Designing a minibinder against an Ignatzschineria ArsR family regulator

The site on this ArsR family transcriptional regulator poses a problem of mixed chemistry. Its largely helical surface sets methionines and small hydrophobic residues beside tyrosines, a histidine and charged groups. A binder must cover the greasy parts without burying polar atoms that have no partner.

Target sequence: MSILQEVTNEDQRFLMLLSLVHMSFEGNDSMIKDALYAYGHRISSSDIKEHLLWLEGMGLVELSKVGPYTKAKLTQKGQDVAEGRERVNGVRRPRAGEL

Starting binder, 88 residues: SNPNAIIEVETETGIKVILDRDGKVTIETDGNMKAVIFAILSALKGSKNPAKQEAYKQLQEILKGDYTQEELEEKIIEALKELHKALQ

Backbone model:
């Protein structure tokens, strides 16, 4: 995996956590895709699902199925990472003005 | 930045939202109104202004609703006009 792909992955993962903050700490993959589009990323559904599994593996979200959608709920750790109170390798830090 | 704007956001994906101080709302998008809401939420997040905080909460509630794209656009415009009124 290239350094650029690692930076892109870290950016997308942070923005996915941020989108969940904006959705009152839970949302589905379709809405996360819409949020990333607003944040400048045209990301595939498969990439979103890969990131959600990665975030679940790191204890940042809890995943469930709701009909055709994957629902993600921020854990306390996930909220702390999204809001800059905690760091996890593989997720970029919030920038000024994002919180 | 435009000093005659209450909200001005433009994304790399071609979303543009302007609420000017006269209350005029401009929305440019490819029709994805949920993405428009996310862009506005990012512009409002963290504000200490009570009217902007209320607009943020109102738009979060709109995201939770089961609305058509036309209904979302109407609700976005209504929320932005309410924000304008509250800042007068």
């Amino acid at each position: 995996m290239s350094i650029l792909q690692e930076v892109t992955n870290e950016d997308q993962r942070f923005l996915m956590l941020l989108s969940l903050v904006h959705m009152s700490f839970e949302g589905n993959d379709s809405m996360i895709k819409d949020a990333l589009y607003a944040y400048g990323h045209r990301i595939s559904s498969s990439d979103i699902k890969e990131h959600l599994l990665w975030l679940e593996g790191m204890g940042l979200v809890e995943l469930s199925k709701v009909g055709p959608y994957t629902k993600a709920k921020l854990t306390q750790k996930g909220q702390d990472v999204a809001e800059g109170r905690e760091r996890v390798n593989g997720v970029r830090r919030p920038r000024a003005g994002e919180l | 930045s435009n000093p005659n704007a209450i909200i001005e956001v433009e994304t790399e994906t071609g979303i543009k939202v302007i609420l000017d101080r006269d209350g005029k709302v401009t929305i440019e998008t490819d029709g994805n109104m949920k993405a428009v809401i996310f862009a506005i939420l990012s512009a409002l997040k963290g504000s200490k202004n009570p009217a902007k905080q209320e607009a943020y909460k109102q738009l979060q509630e709109i995201l939770k609703g089961d609305y058509t794209q036309e209904e979302l656009e109407e609700k976005i415009i209504e929320a932005l006009k309410e924000l304008h009124k509250a800042l007068q």

All structures here are predicted, and every binding outcome is computed from them rather than measured. Each variant is compared with the parent, the best design so far. Residues belong to the binder unless marked as the target's.

1. In the starting design, loop residue Thr13 hydrogen-bonds to target Tyr37 and lies against target Gly40. Lys34, in the first helix, rests on target Asp34, while Glu74 has no steady contact. Does Thr13Gly/Lys34Arg/Glu74Gln leave predicted binding unchanged?

Result: No, predicted binding goes up sharply, and this variant becomes the parent. Gly13 hydrogen-bonds through its backbone to target Ala38 and Arg42. Arg34 forms a salt bridge with target Asp34, bonds to target Ser30 and packs against target Met31. Glycine may let the loop settle closer, and arginine offers more hydrogen-bond donors than lysine, but their shares cannot be separated.

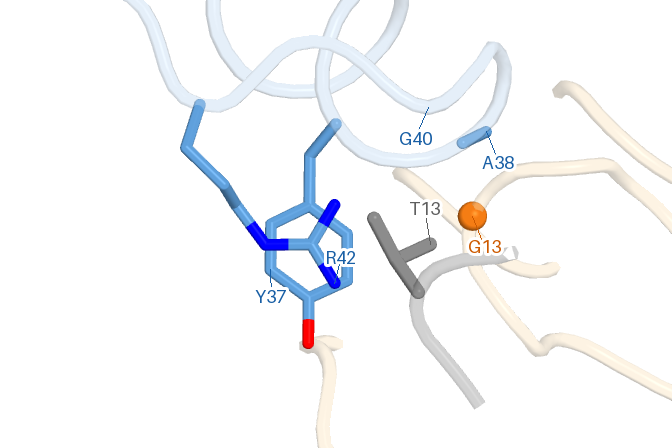
Thr13Gly beside target Tyr37, Ala38, Gly40 and Arg42, with the old side chain in gray, the new in orange and target residues in blue. The close-ups each come from a single predicted structure, whose polar contacts are dashed; the text follows the consensus of the predictions, so the two can differ.

2. Lys45, in a loop, touches target His22, and Glu73 has no steady contact. Does Lys45Tyr/Glu73Arg render the binder less effective in the prediction?

Result: No, it is predicted to be more effective, and both mutations are kept. Tyr45 lies against target Val21, His22 and Leu99 and hydrogen-bonds to target Glu83. A ring tipped with a hydroxyl plausibly suits this hydrophobic patch with an acidic edge. Arg73 finds no steady partner.

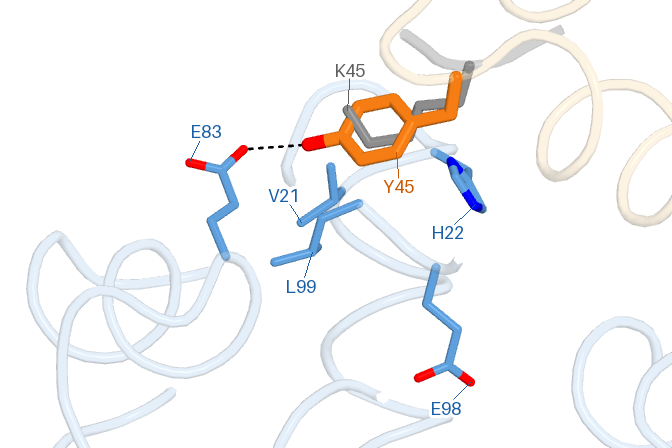
Lys45Tyr with target Val21, His22, Glu83, Glu98 and Leu99.

3. Leu41, in the first helix, packs against target His22, and loop residue Gly46 grazes target Leu99. Is predicted binding diminished in the Leu41Lys/Gly46Ala variant?

Result: Yes, it is greatly diminished, and the parent stays. Lys41 bonds to the backbone of target His22, but Gln60 and Lys64 lose their bonds to the target backbone. Placing a charge here may displace those neighbors, though Ala46 could also strain its loop.

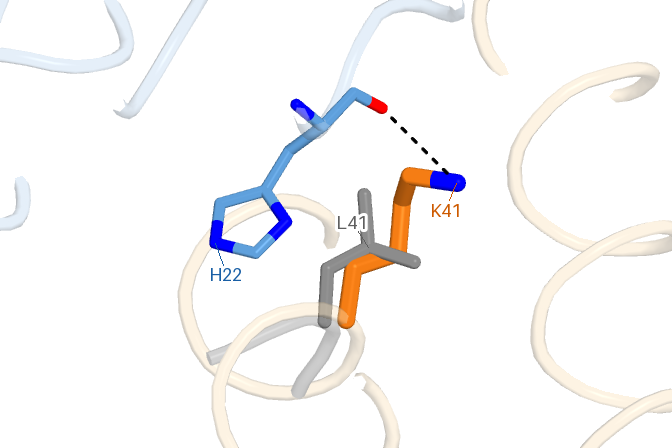
Leu41Lys beside target His22.

4. Ile15, on the second strand, touches target Ala38, while Tyr45 spans target Val21, His22, Glu83 and Leu99. If Ile15Val/Tyr45Lys were made, would predicted binding suffer?

Result: Yes, it would suffer badly, so the parent is retained. The shorter Val15 loses steady contact, and Lys45 reaches only target His22. This supports a role for the tyrosine in variant 2, although the lost isoleucine contact may matter too.

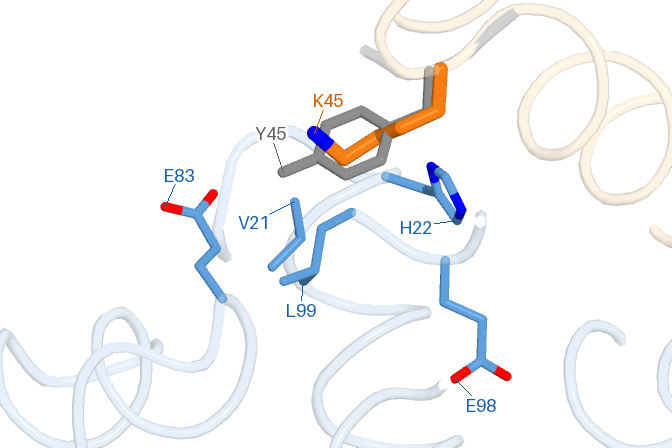
Tyr45Lys with target Val21, His22, Glu83, Glu98 and Leu99.

5. On the first strand, Thr11 bonds to the backbone of target Ala38, and Glu12 skims target Ala38, Tyr39 and Gly40. Ile18 and Arg21 have no steady contacts. In predicted binding, is Thr11Gly/Glu12Ser/Ile18Val/Arg21Lys an improvement or a regression?

Result: A predicted improvement, and all four mutations enter the parent. Ser12 takes over from Gly13 the backbone-to-backbone bond with target Ala38 and also bonds to target Arg42. Ser42 gains a bond to target Tyr39. Smaller residues may let the strand fit the end of the target helix better, though no mutation is tested alone.

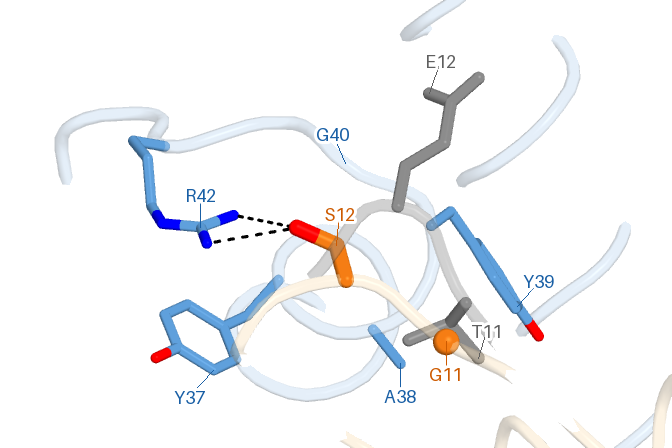
Glu12Ser and Thr11Gly near target Tyr37, Ala38, Tyr39, Gly40 and Arg42, with the old binder laid onto the new pose.

6. Loop residue Asn32 hydrogen-bonds to target Asp34, and Gln60, in the second helix, to the backbone of target His22. Does Asn32His/Gln60Glu leave predicted binding unchanged?

Result: No, predicted binding goes down steeply, and neither mutation is kept. His32 merely rests on target Asp34, and Glu60 bonds to target Ser24 instead. Unlike an amide, a charged carboxylate cannot donate a hydrogen bond to a backbone carbonyl, which may explain part of the loss.

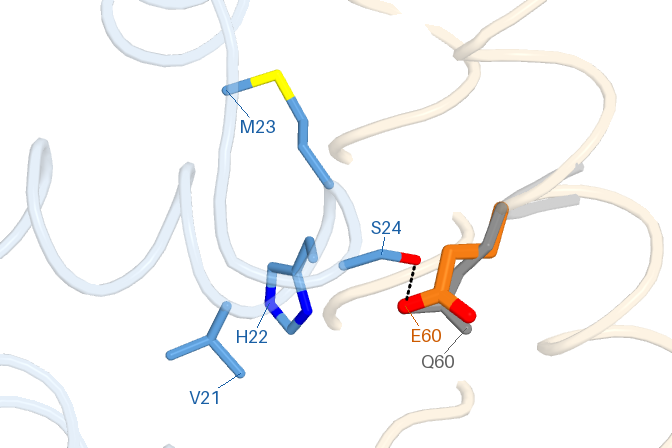
Gln60Glu with target Val21, His22, Met23 and Ser24.

7. Phe38, in the first helix, nestles among target His22, Met23, Met31, Asp34, Ala35 and Tyr39. Ser42 bonds to target His22 and Tyr39, Asn32 bonds to target Asp34, and Leu63 touches target Met31. Does Asn32Glu/Phe38Ile/Ser42Ala/Leu63Lys render the binder less effective in the prediction?

Result: Yes, far less effective as modelled, and the parent stands. The complex cannot be placed with confidence, so the new contacts are unknown. Losing the central ring, removing a hydroxyl or adding either charge could each contribute.

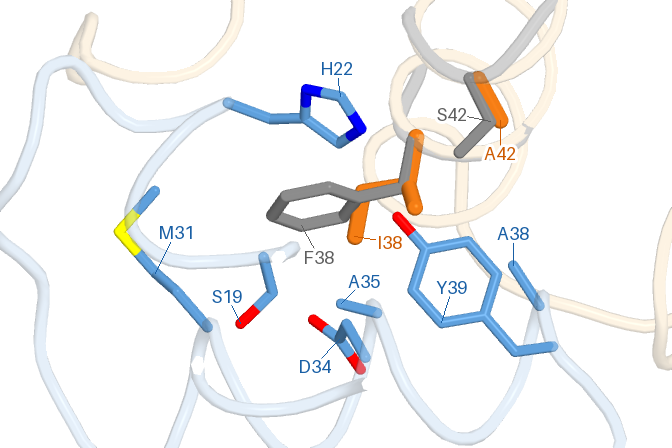
Phe38Ile and Ser42Ala laid onto the parent's pose, with target Ser19, His22, Met31, Asp34, Ala35, Ala38 and Tyr39.

8. Gly11 brushes target Ala38, loop residue Asp30 bonds to and packs against target Tyr37, and Leu41 touches target His22. Is predicted binding diminished in the Gly11Lys/Asp30Pro/Leu41Thr variant?

Result: Yes, severely diminished in the model, and the variant is dropped. All three new residues make only glancing contact. Ser12 loses its backbone bond to target Ala38, and Leu63 leaves target Met31. Threonine may be too short for position 41, and proline may distort its loop.

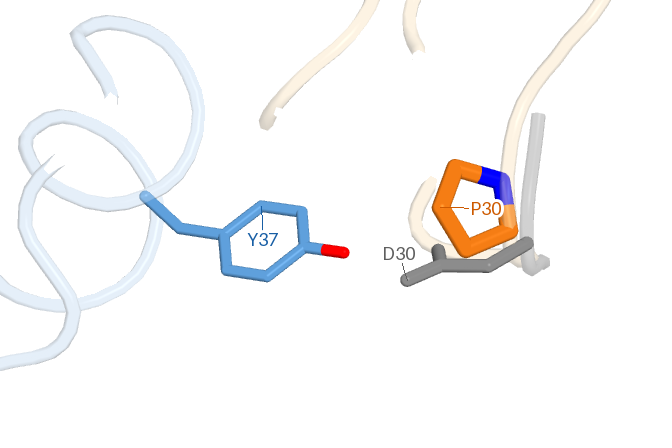
Asp30Pro beside target Tyr37.

9. Arg34 pairs with target Asp34, Tyr45 bonds to target Glu83, and Tyr56, in the second helix, bonds to and packs against target His22. If Arg34Lys/Tyr45Phe/Tyr56Phe were made, would predicted binding suffer?

Result: Yes, it would suffer heavily, and the parent remains. No reliable pose emerges. Both rings survive but their hydroxyls do not, suggesting that hydrogen bonding matters here, although the lysine clouds that inference.

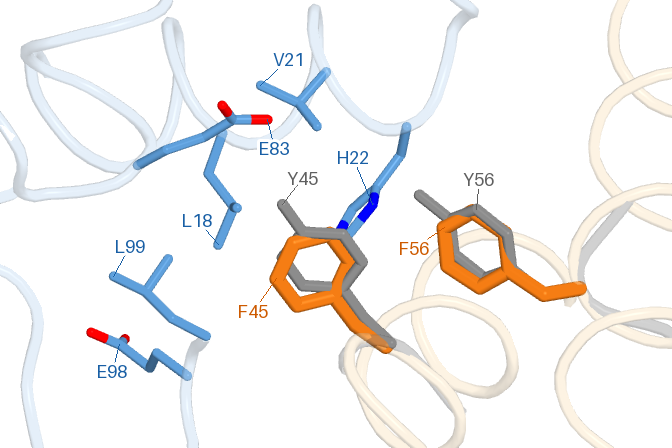
Tyr45Phe and Tyr56Phe laid onto the parent's pose, with target Leu18, Val21, His22, Glu83, Glu98 and Leu99.

10. Ser12 bonds to target Ala38 and Arg42, and Gln60 to the backbone of target His22. In predicted binding, is Ser12Thr/Gln60Gly an improvement or a regression?

Result: A large predicted regression, so neither mutation is adopted. The pose is too uncertain to read contacts from. Threonine's extra methyl may crowd the strand, while glycine removes the bonding amide and tends to weaken a helix.

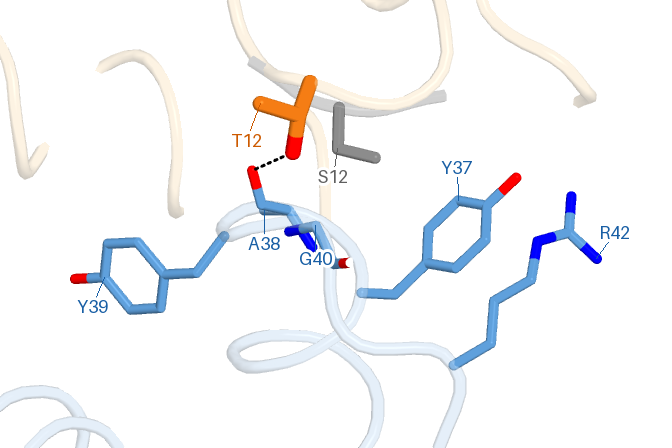
Ser12Thr with target Tyr37, Ala38, Tyr39, Gly40 and Arg42.

11. Ser12, Arg34 and Tyr45 have polar links to target Arg42, Asp34 and Glu83 respectively, while Gln74 has no steady contact. Does Ser12Glu/Arg34Lys/Tyr45Phe/Gln74Glu leave predicted binding unchanged?

Result: No, predicted binding falls a long way, and the parent is kept. Glu12 retains the backbone bond to target Ala38, and Phe45 still covers target Val21, His22 and Leu99, but all three polar links disappear. Packing alone apparently does not make up for their combined loss.

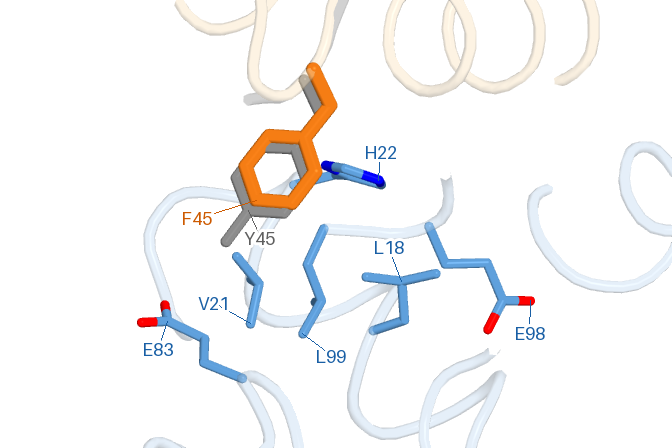
Tyr45Phe with target Leu18, Val21, His22, Glu83, Glu98 and Leu99.

12. Gly13 grazes target Tyr37 and Arg42, and Ala39 grazes target Ala38. Tyr45 covers the patch around target Val21, and Gln60 bonds to target His22. Does Gly13Leu/Ala39Leu/Tyr45Arg/Gln60Glu render the binder less effective in the prediction?

Result: Yes, it is predicted to be much less effective and is set aside. Both leucines gain packing, but Ile15 and Phe38 lose some, perhaps because the added bulk shifts the binder. Arg45 bonds to the backbone of target Val21 yet misses target Glu83 and Leu99. Glu60 again turns to target Ser24.

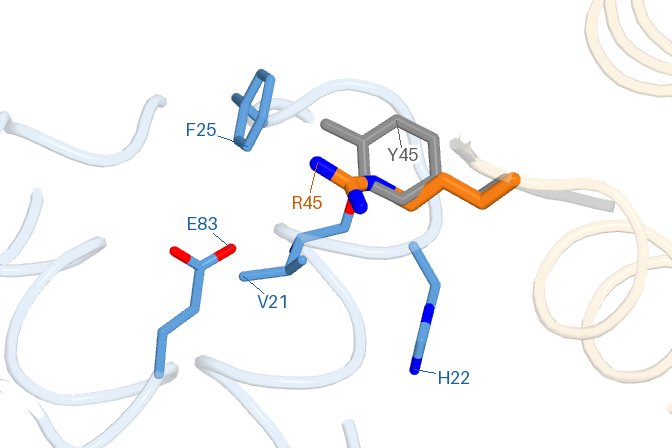
Tyr45Arg near target Val21, His22, Phe25 and Glu83, with the old binder laid onto the new pose.

13. Ser12 bonds to target Ala38 and Arg42, and Ser42 to target His22 and Tyr39. Is predicted binding diminished in the Ser12Pro/Ser42Asp variant?

Result: Yes, predicted binding is diminished, and both serines stay. Pro12, which has neither a backbone NH nor a hydroxyl, only packs against target Tyr39 and Gly40. Asp42 keeps the bond to target His22 but not the one to target Tyr39. These missing bonds probably account for the decline.

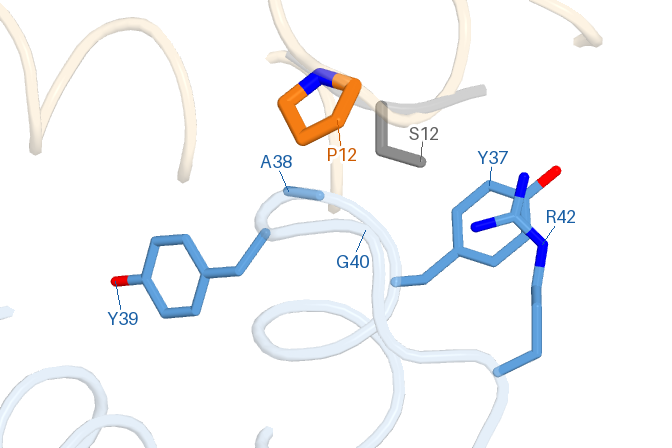
Ser12Pro with target Tyr37, Ala38, Tyr39, Gly40 and Arg42.

14. Arg34 engages target Ser30, Met31 and Asp34, and Leu41 rests on target His22. If Arg34Gln/Leu41Phe were made, would predicted binding suffer?

Result: No, it would hold about steady, which leaves the parent in place. Gln34 only touches target Asp34, Phe41 preserves the packing on target His22, and Lys64 gains contact with target Met23. Asp30 lets go of target Tyr37. The salt bridge seems dispensable here, unless gains elsewhere mask its loss.

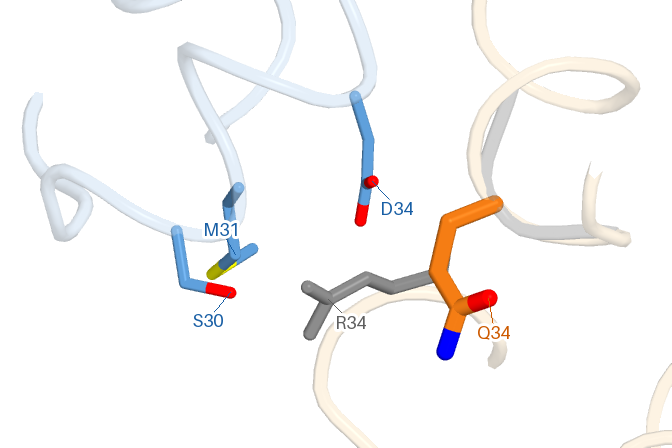
Arg34Gln with target Ser30, Met31 and Asp34.

15. Leu41 and Tyr56 both lie against target His22, with Tyr56 also bonding to it. Gly46 brushes target Leu99, and Lys64 brushes target Ser24. In predicted binding, is Leu41Met/Gly46Lys/Tyr56Lys/Lys64Arg an improvement or a regression?

Result: A major predicted regression, and the parent carries on. Met41 shifts to target Met23, and Lys56 bonds to target Ser24 and the backbone of target His22. Lys46 reaches target Leu99, and Arg64 target Met31. These additions apparently cannot offset the lost packing of positions 41 and 56 on the histidine and of Phe38 on target Met31 and Asp34.

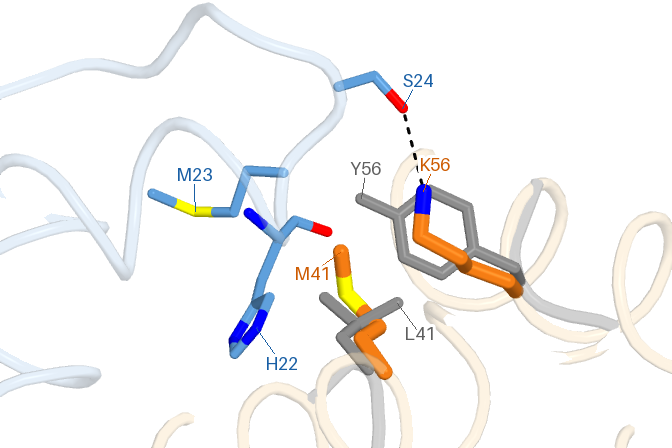
Tyr56Lys and Leu41Met near target His22, Met23 and Ser24, with the old binder laid onto the new pose.

16. Gly13 skims target Tyr37 and Arg42, while Asp30 bonds to target Tyr37. Does Gly13Trp/Asp30Tyr leave predicted binding unchanged?

Result: No, predicted binding goes down, and the variant is not kept. Trp13 spreads over target Tyr37, Gly40 and Arg42, but Tyr30 finds no steady partner, and Ser42 loses its bond to target Tyr39. As in variant 12, bulk at position 13 adds contact, possibly at the expense of the fit elsewhere.

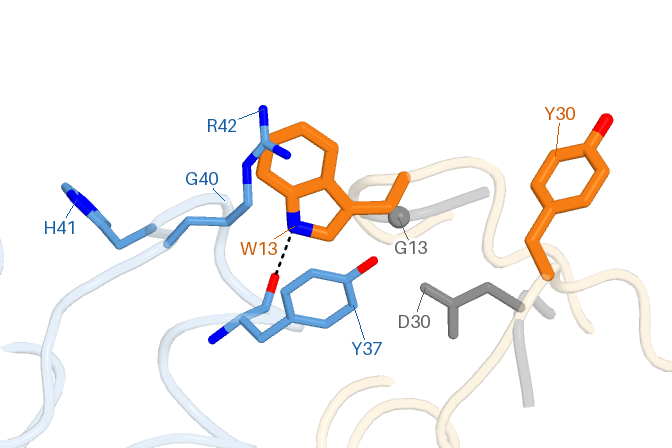
Gly13Trp and Asp30Tyr with target Tyr37, Gly40, His41 and Arg42.

17. Asp30 bonds to target Tyr37, and Arg34 combines polar links to target Ser30 and Asp34 with packing on target Met31. Does Asp30Glu/Arg34Met render the binder less effective in the prediction?

Result: No, it is predicted to be about equally effective, and the parent is unchanged. Glu30 scarcely reaches target Tyr37, while Met34 packs against target Met31 and Asp34 without a salt bridge. Together with variant 14, this suggests that neither the bond at position 30 nor the charge at position 34 is essential.

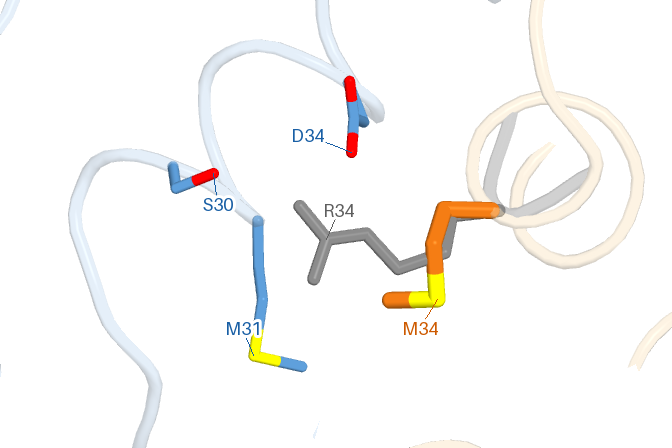
Arg34Met with target Ser30, Met31 and Asp34.

The best design overall is variant 5, which also carries the mutations of variants 1 and 2. It has a confidently modelled interface and is predicted to bind far better than the starting design.

Final sequence: SNPNAIIEVEGSGGIKVVLDKDGKVTIETDGNMRAVIFAILSALYGSKNPAKQEAYKQLQEILKGDYTQEELRQKIIEALKELHKALQ

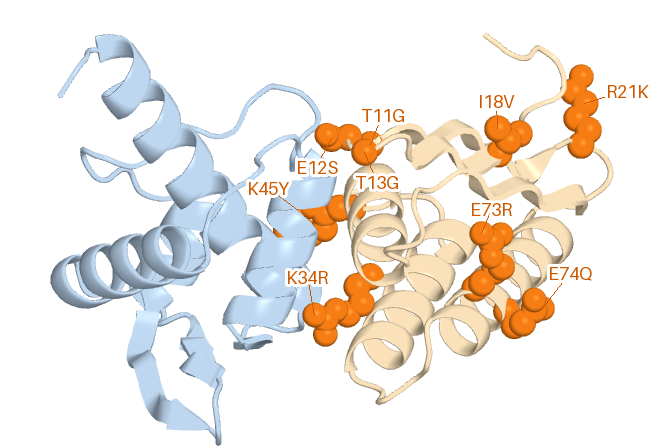
The final complex, with the target in pale blue, the binder in pale orange and side chains that differ from the start as orange spheres.

The predictions favor a hydrophobic center surrounded by neutral hydrogen-bonding groups, though every variant combines mutations, so preferences at single positions are inferences. Phe38 forms that center, with Leu63 on target Met31 and Ile15 on target Ala38. Target His22 is best enclosed by leucine or phenylalanine at 41, serine at 42, tyrosine at 56 and glutamine at 60. Tyrosine at 45 supplies both a ring for target Val21 and Leu99 and a hydroxyl for target Glu83.

At the other end of the site, the models favor small residues at 11 to 13, with Ser12 bonding to target Ala38 and Arg42, and they favor keeping Asn32 against target Asp34. Position 34 accommodates arginine, glutamine or methionine, and position 30 aspartate or glutamate. The changes to avoid, on these predictions, are new charges around target His22, loss of the tyrosine hydroxyls, bulk at 11 to 13, and proline at 12 or 30.